Designing a minibinder against a FAS1-like dehydratase domain

The target is a bacterial FAS1-like dehydratase domain-containing protein.

Target sequence: MAKKLLVYDELEVGRKFKPATYTLTKETIGKYAEAVEDRNPLYLDEAQAKNSAFKGLISHPTTAAIYSLASIMTEGEMPPGGIHAKQFFEFHTPARPGDALTTTATVVDKYIKREKKYVVFETTTVNQKGEKIVTGKMTAIIPQ

Starting binder sequence: MIEDAKVKPFGDRAVITIKVKRDEDSPELFFEALKEAADLIVEAFGGDPDVVVVVEIDFDDEE

Computed backbone of the complex, before any changes:
């Protein structure tokens, strides 16, 4: 079934999106790091990562752009003309191999400014132990 | 493209602010901005694992 587009009038404040889960492994972390061309040993070399302040491999921080937005994207895509206007993240704990990351999302504000329709989403990502990994706030212009 | 990337400590937080000048609407700009912050995020955690790292990415002066 094709995903529908996000529609401004359907994005009422308080709307909660279906949770989305993303599992990290050493392999997925390494493949991602290679794909973004960042060969920092913290993502790729377990022996070196164990000797770091992190005491083990960590996920590349930009992976948060994928899993932090996944909950919203399961229920709708940006329509043509949609604009990512602002992004805020708070990173609390690095994500690691073996983590199962669950993201939830809520519409927390909507407003019209200079004839543009803005929607603000708040996201929270936690691991399998309930530890907060990253929280986000995304401001988008949704013309439909 | 990315016009400014600044790191400011605020108490138990490290704040990374990235301003991006948009010459066209491109989803790659978001990933490029966050990638610019990636090393700074890792460095902040490496220095103090209890720190909260805040990243703010602003795509124009449309506020």

All structures and binding effects here are predicted by computation rather than measured in a laboratory.

1. True or false: giving the binder threonine in place of Val42, leucine in place of Phe59 and glutamine in place of Glu63 boosts affinity? Prediction: true, affinity rises. Where valine makes nonpolar contacts, threonine hydrogen-bonds to the target's Asp38, Tyr43 and His60. Leu59 keeps phenylalanine's contacts and Gln63 only grazes the target, so the new hydroxyl is the likeliest contributor, though it is not tested alone. This design becomes the incumbent, the base for further substitutions.

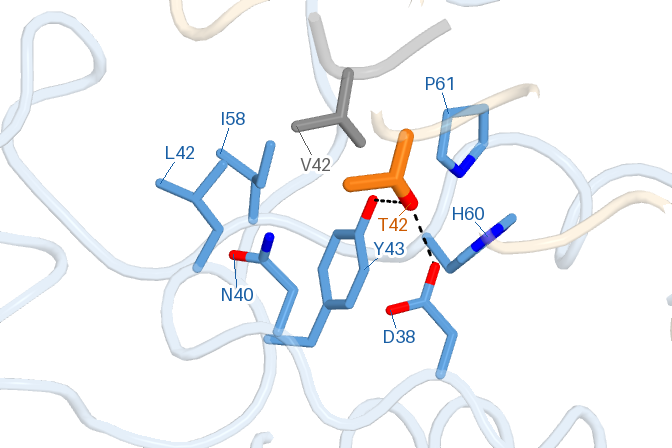
Threonine (orange) in place of the binder's Val42 (gray), with target residues including Asp38, Tyr43 and His60 in blue. Each close-up shows one of several predicted models, with close polar atoms joined by dashes; only those that persist from model to model count as bonds in the text.

2. Do glutamine in place of Ala38, glutamate in place of Gly47 and glutamate in place of Asp60 weaken or strengthen binding? Prediction: they weaken it, so the incumbent stays. Glu60 preserves aspartate's contacts, but position 38 loses its backbone hydrogen bond to the target's His60, and position 47 its faint contact with target Phe54.

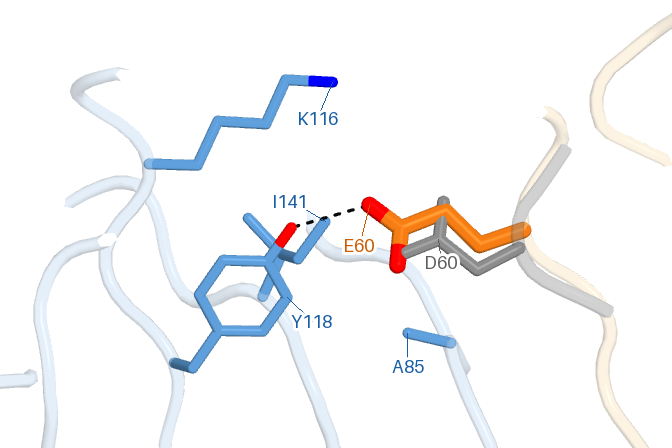
Glutamate in place of Asp60, near target Ala85, Lys116 and Tyr118.

3. Is it true that methionine in place of Phe31, alanine in place of Val54 and valine in place of Ile57 leave binding unaffected? Prediction: no, it drops sharply, and the incumbent stands. No reliable bound structure emerges. In the incumbent, Phe31 rests against target Ala35 and Val36, and Val54 against target Phe88 and Glu90, so trimming several hydrophobic side chains may remove too much support.

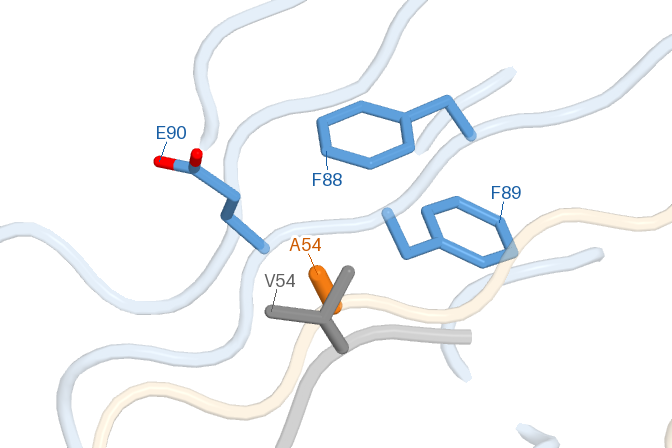
Alanine in place of Val54, with target Phe88, Phe89 and Glu90.

4. Briefly: what does asparagine in place of Gln63 mean for binding? Prediction: essentially nothing, and Gln63 stays. Glutamine skims the target's Lys113 and Arg114, and the shorter amide skims only Arg114, suggesting that the binder's last residue contributes little.

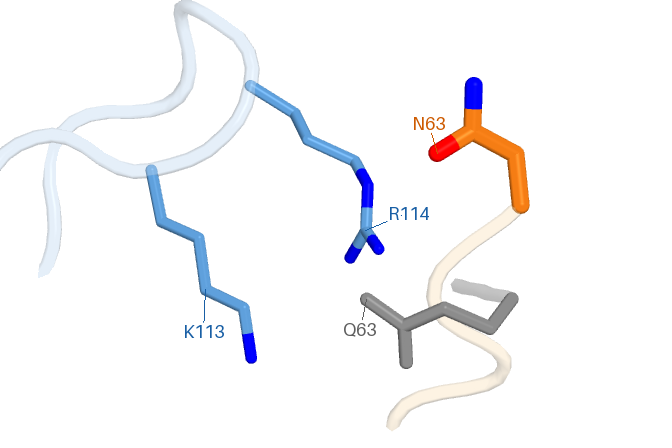
Asparagine in place of Gln63, near target Lys113 and Arg114.

5. What does isoleucine in place of Glu56 do to affinity? Prediction: it reduces it, so Glu56 stays. Isoleucine sits more firmly against the target's Phe88, but on the binder's helix Lys35 loses its salt bridge to target Glu37, and Phe31 leaves target Ala35. A local gain may come at the expense of the fit elsewhere.

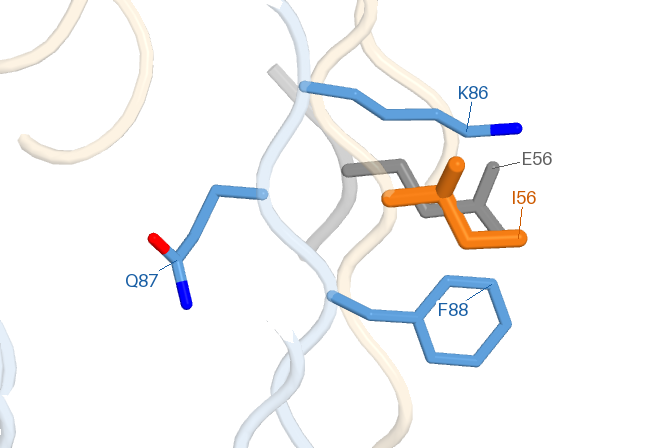
Isoleucine in place of Glu56, beside target Lys86, Gln87 and Phe88.

6. Are arginine in place of Asp39, leucine in place of Ile57 and alanine in place of Leu59 positive, negative or null for affinity? Prediction: most likely negative, and none is kept. Position 39 stays marginal and the backbone bonds to target Gln87 and Ala85 survive. Alanine, however, no longer reaches target His84, which may account for some of the loss.

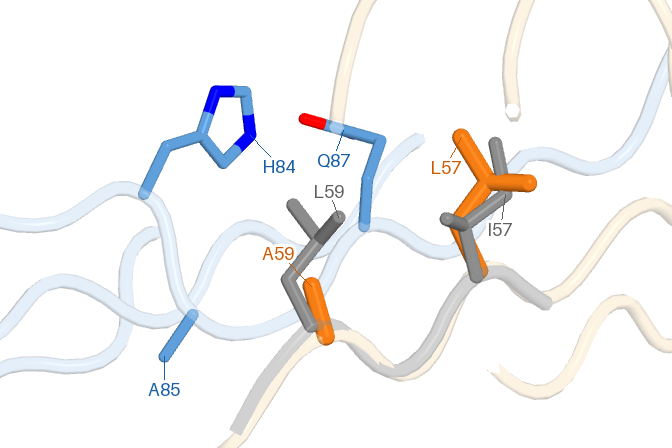
Leucine in place of Ile57 and alanine in place of Leu59, with target His84, Ala85 and Gln87.

7. True or false: threonine in place of Ala38, asparagine in place of Glu56 and phenylalanine in place of Leu59 raise affinity? Prediction: false, it falls steeply, and the incumbent holds. Binder positions 38 and 42 both lose their hydrogen bonds to the target's His60, and the binder's Asp60 lets go of target Ala85. Threonine's branched side chain may unsettle the helix, though the other substitutions could share the blame.

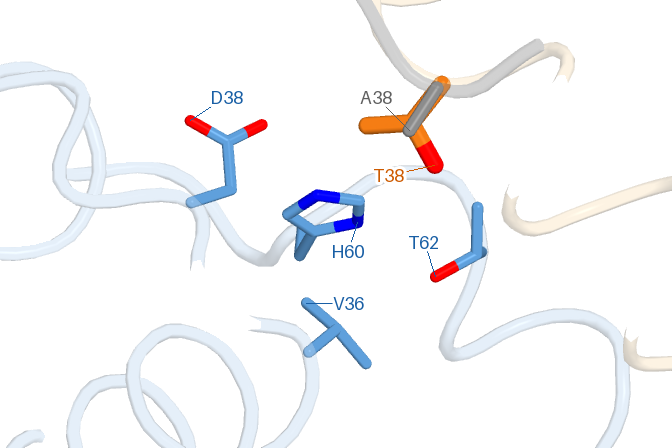
Threonine in place of Ala38, near target Val36, Asp38, His60 and Thr62.

8. Do glutamine in place of Ala38, valine in place of Ile57 and asparagine in place of Asp60 weaken or strengthen binding? Prediction: neither, and the incumbent stays. Gln38 trades alanine's contacts for others, including a hydrogen bond to the backbone of target Glu37. Val57 keeps its backbone pairing, while Asn60 loses the bonds to target Ala85 and Tyr118. Gains and losses may cancel.

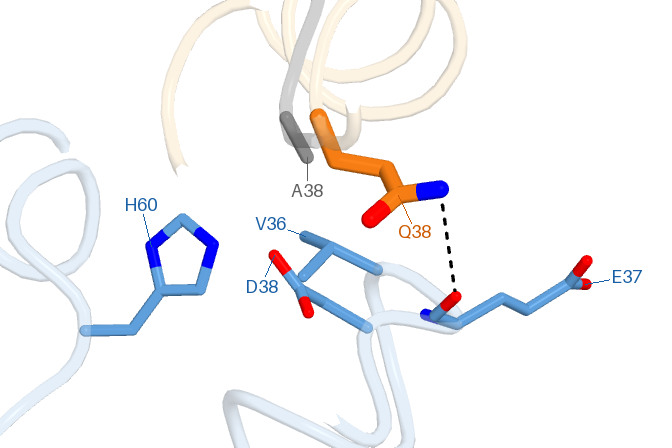
Glutamine in place of Ala38, with target Val36, Glu37, Asp38 and His60.

9. Is it true that asparagine in place of Ser26 leaves binding unaffected? Prediction: no, binding rises, and this design becomes the incumbent. Neither side chain at this loop position makes lasting contact with the target. Elsewhere, the binder's Phe45 picks up target Leu42 and its Thr42 sits less snugly against target Tyr43, but the contacts do not clearly explain the gain.

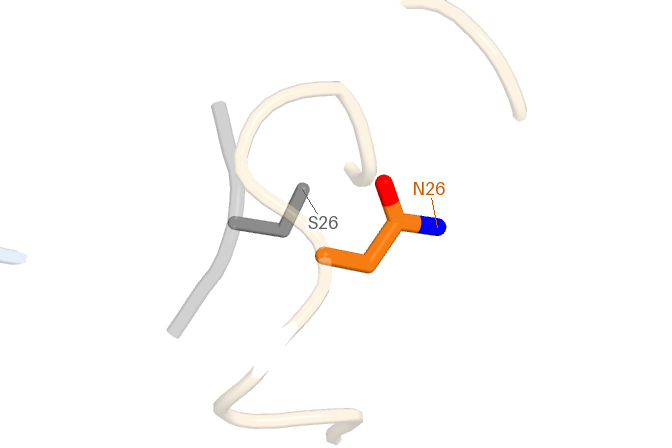
Asparagine in place of Ser26, with no target residue close enough to draw.

10. In brief, how do alanine in place of Lys35, serine in place of Ala38 and asparagine in place of Phe45 affect binding? Prediction: they impair it severely, and all are dropped. Serine hydrogen-bonds to target His60, but Ala35 cannot form lysine's salt bridge to target Glu37. Polar Asn45 also abandons the hydrophobic target patch of Leu42, Phe54, Ile58 and Pro61. The helix probably loses two anchors at once.

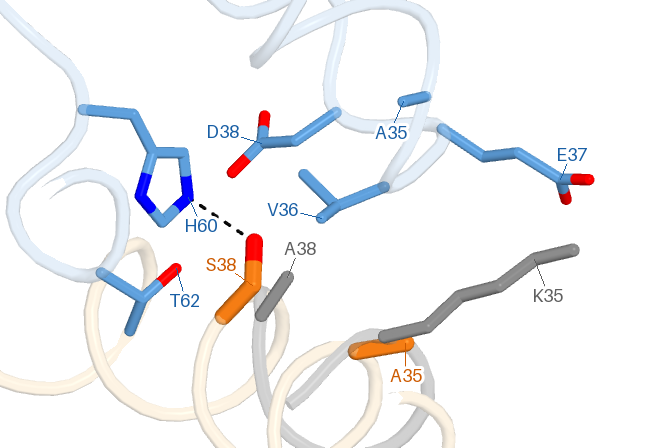
Serine in place of Ala38 and alanine in place of Lys35, near target Val36, Glu37 and His60.

11. What happens to affinity with histidine in place of Ala38, lysine in place of Asp39 and glutamate in place of Gln63? Prediction: it is greatly reduced, so the incumbent remains. Histidine adds hydrogen bonds to target Asp38 and His60, lysine removes a negative charge near that aspartate, and position 63 stays free. Yet the binder's Phe31 loses target Ala35 and Val36, perhaps because the histidine ring displaces the helix.

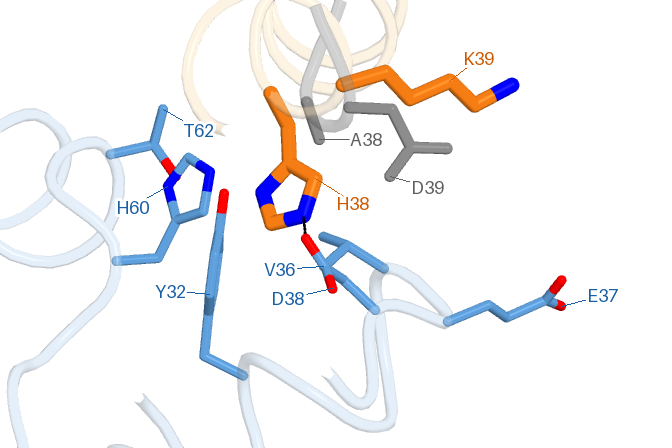
Histidine in place of Ala38 and lysine in place of Asp39, near target Val36, Asp38 and His60.

12. Positive, negative or null for affinity: lysine in place of Asp39, leucine in place of Phe45 and isoleucine in place of Val54? Prediction: most likely positive, and all three enter the incumbent. Lys39 ends the like-charge pairing with target Asp38 without forming a salt bridge. Leu45 retains only target Phe54 from phenylalanine's patch, while Ile54 covers target Phe88 and Glu90 as valine does. Less repulsion and a fuller side chain at 54 are plausible contributors, but neither is isolated.

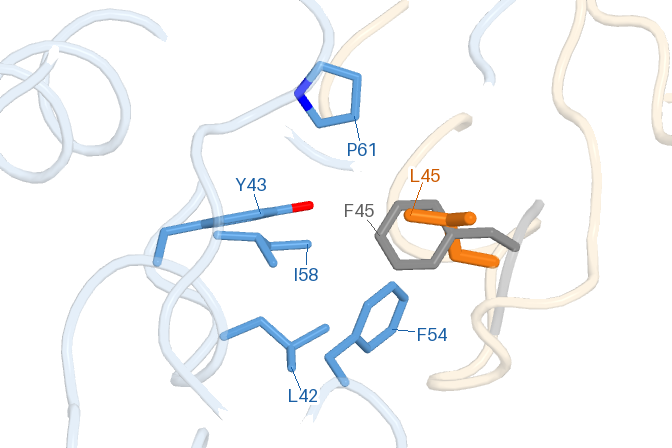
Leucine in place of Phe45, with target Leu42, Phe54, Ile58 and Pro61.

13. True or false: phenylalanine in place of Ile41 and isoleucine in place of both Thr42 and Glu62 boost affinity? Prediction: false, it goes down, and the incumbent stands. Phe41 keeps the contacts with target Pro61 and Phe91. Ile42, lacking a hydroxyl, forfeits the hydrogen bonds to target Asp38, Tyr43 and His60, and Ile62 gives up a salt bridge to target Lys116. These sites appear to prefer polar partners.

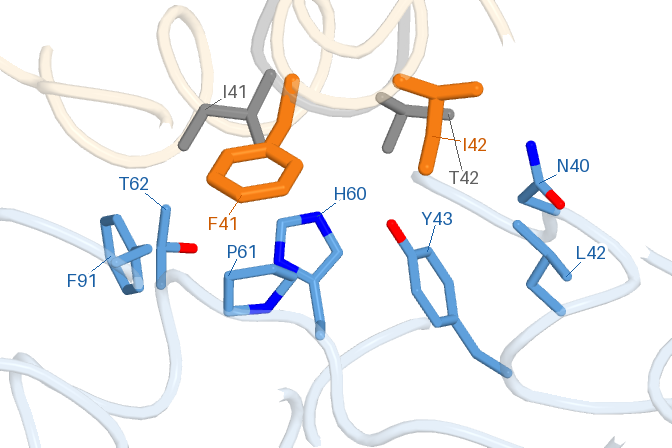
Isoleucine in place of Thr42 and phenylalanine in place of Ile41, with target Tyr43, His60, Pro61 and Phe91.

14. Does glutamate in place of Asp60, on its own, weaken or strengthen binding? Prediction: neither, so Asp60 stays. Both acids pair with the backbone of target Ala85 and hydrogen-bond to target Tyr118. This suggests that the loss in design 2 comes from its other substitutions.

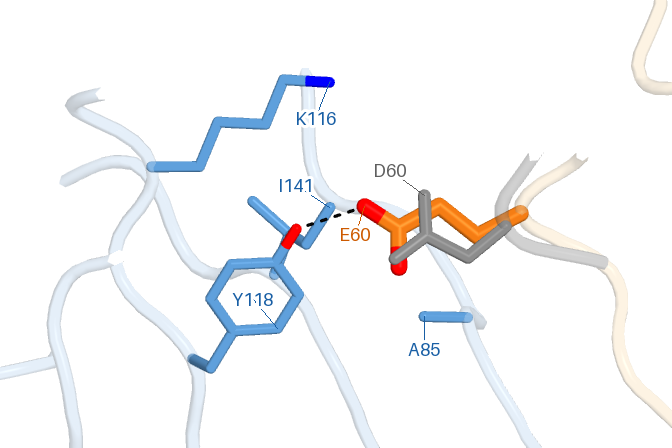
Glutamate in place of Asp60, beside target Ala85 and Tyr118.

15. Is it true that glutamine in place of Glu56 leaves binding unaffected? Prediction: yes, essentially, and Glu56 is retained. Like isoleucine in design 5, glutamine turns a glancing contact with target Phe88 into a closer one, but without disturbing the helix. That closer contact seems to earn little by itself.

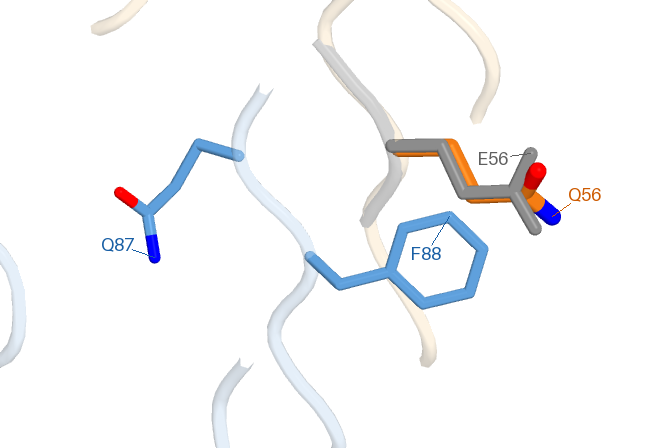
Glutamine in place of Glu56, beside target Gln87 and Phe88.

16. Briefly: how does binding respond to leucine in place of Ala38, isoleucine in place of Val55 and arginine in place of Glu62? Prediction: it suffers, and none is adopted. Ile55 keeps valine's contacts, but Leu38 leaves target Val36 and His60 for Thr62, and the binder's Phe31 again loses its hold. Positively charged Arg62 cannot maintain the salt bridge to target Lys116.

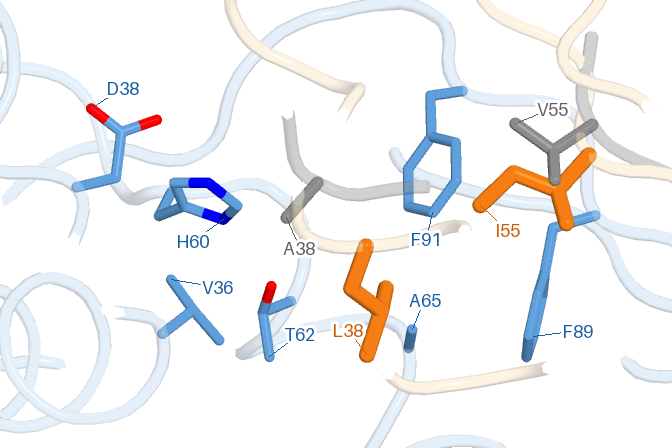
Leucine in place of Ala38 and isoleucine in place of Val55, with target His60, Thr62, Phe89 and Phe91.

17. What do aspartate in place of Pro49 and valine in place of both Ile54 and Ile57 do to affinity? Prediction: they reduce it greatly, so the incumbent holds. The valines keep the same target partners, but Asp49 largely loses proline's contact with target Ala53 and Phe54, and the binder's Thr42 loses its bond to target His60. Swapping a rigid, nonpolar ring for a charge may loosen this loop, though the smaller valines could also matter.

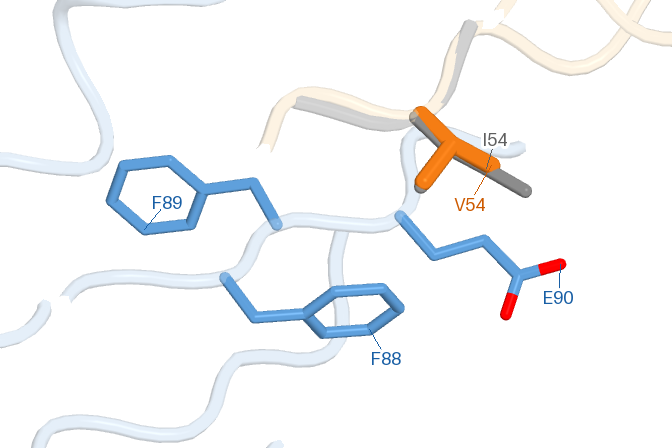
Valine in place of Ile54, with target Phe88, Phe89 and Glu90.

18. Are glutamine in place of Arg22, tyrosine in place of Ala38 and threonine in place of Asp58 positive, negative or null for affinity? Prediction: most likely strongly negative, and the incumbent stays. Gln22 loses arginine's hydrogen bond to the backbone of target His84, and Thr58 eases away from target Lys86. Tyr38 exchanges target Val36 and His60 for Pro61 and Thr62, while the binder's Phe31 and Lys35 lose contacts, again suggesting a shifted helix.

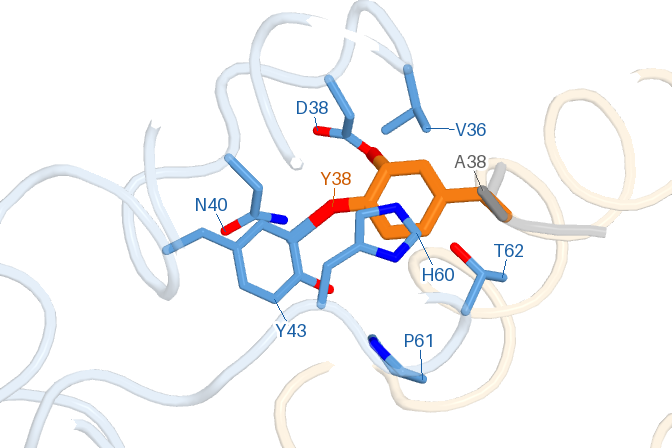
Tyrosine in place of Ala38, near target Val36, His60, Pro61 and Thr62.

The best overall is design 12, which carries the substitutions of designs 1 and 9 along with its own and is predicted to bind far better than the start.

Final binder sequence: MIEDAKVKPFGDRAVITIKVKRDEDNPELFFEALKEAAKLITEALGGDPDVVVIVEIDLDDEQ

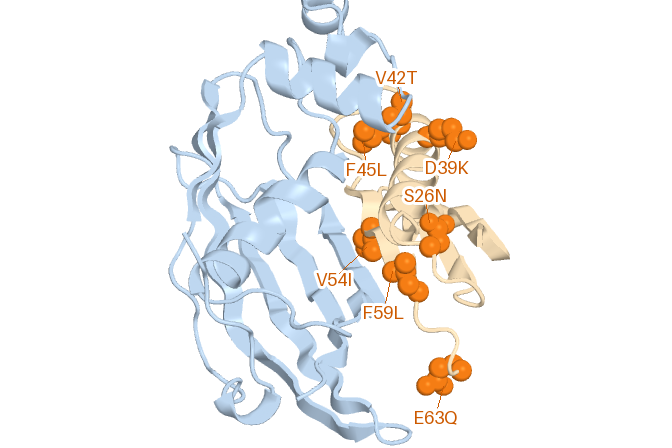
The final complex, with the target pale blue, the binder pale orange and side chains that differ from the start as orange spheres.

The predictions favor a binder that holds this target with both a strand and a helix. Along the strand and following loop, the binder's Val53, Val55, Ile57, Leu59 and Asp60 pair with the target backbone at Phe91, Phe89, Gln87 and Ala85. Sizeable hydrophobic side chains appear to suit positions 54 and 59, while 56 does better with glutamate or glutamine than isoleucine.

On the helix, the favored pattern is hydrophobic residues at 30, 31, 34, 41 and 45, lysine at 35 facing target Glu37, and threonine at 42 bonding to target Asp38, Tyr43 and His60. Position 39 may be better without a negative charge. Alanine is the safest choice at 38: no design replacing it improves, although one with glutamine holds level and all carry other substitutions. Around the edges, the predictions favor keeping the binder's Arg22, Pro49 and Glu62. Above all, they argue against substitutions that add a local contact while costing the helix its existing ones.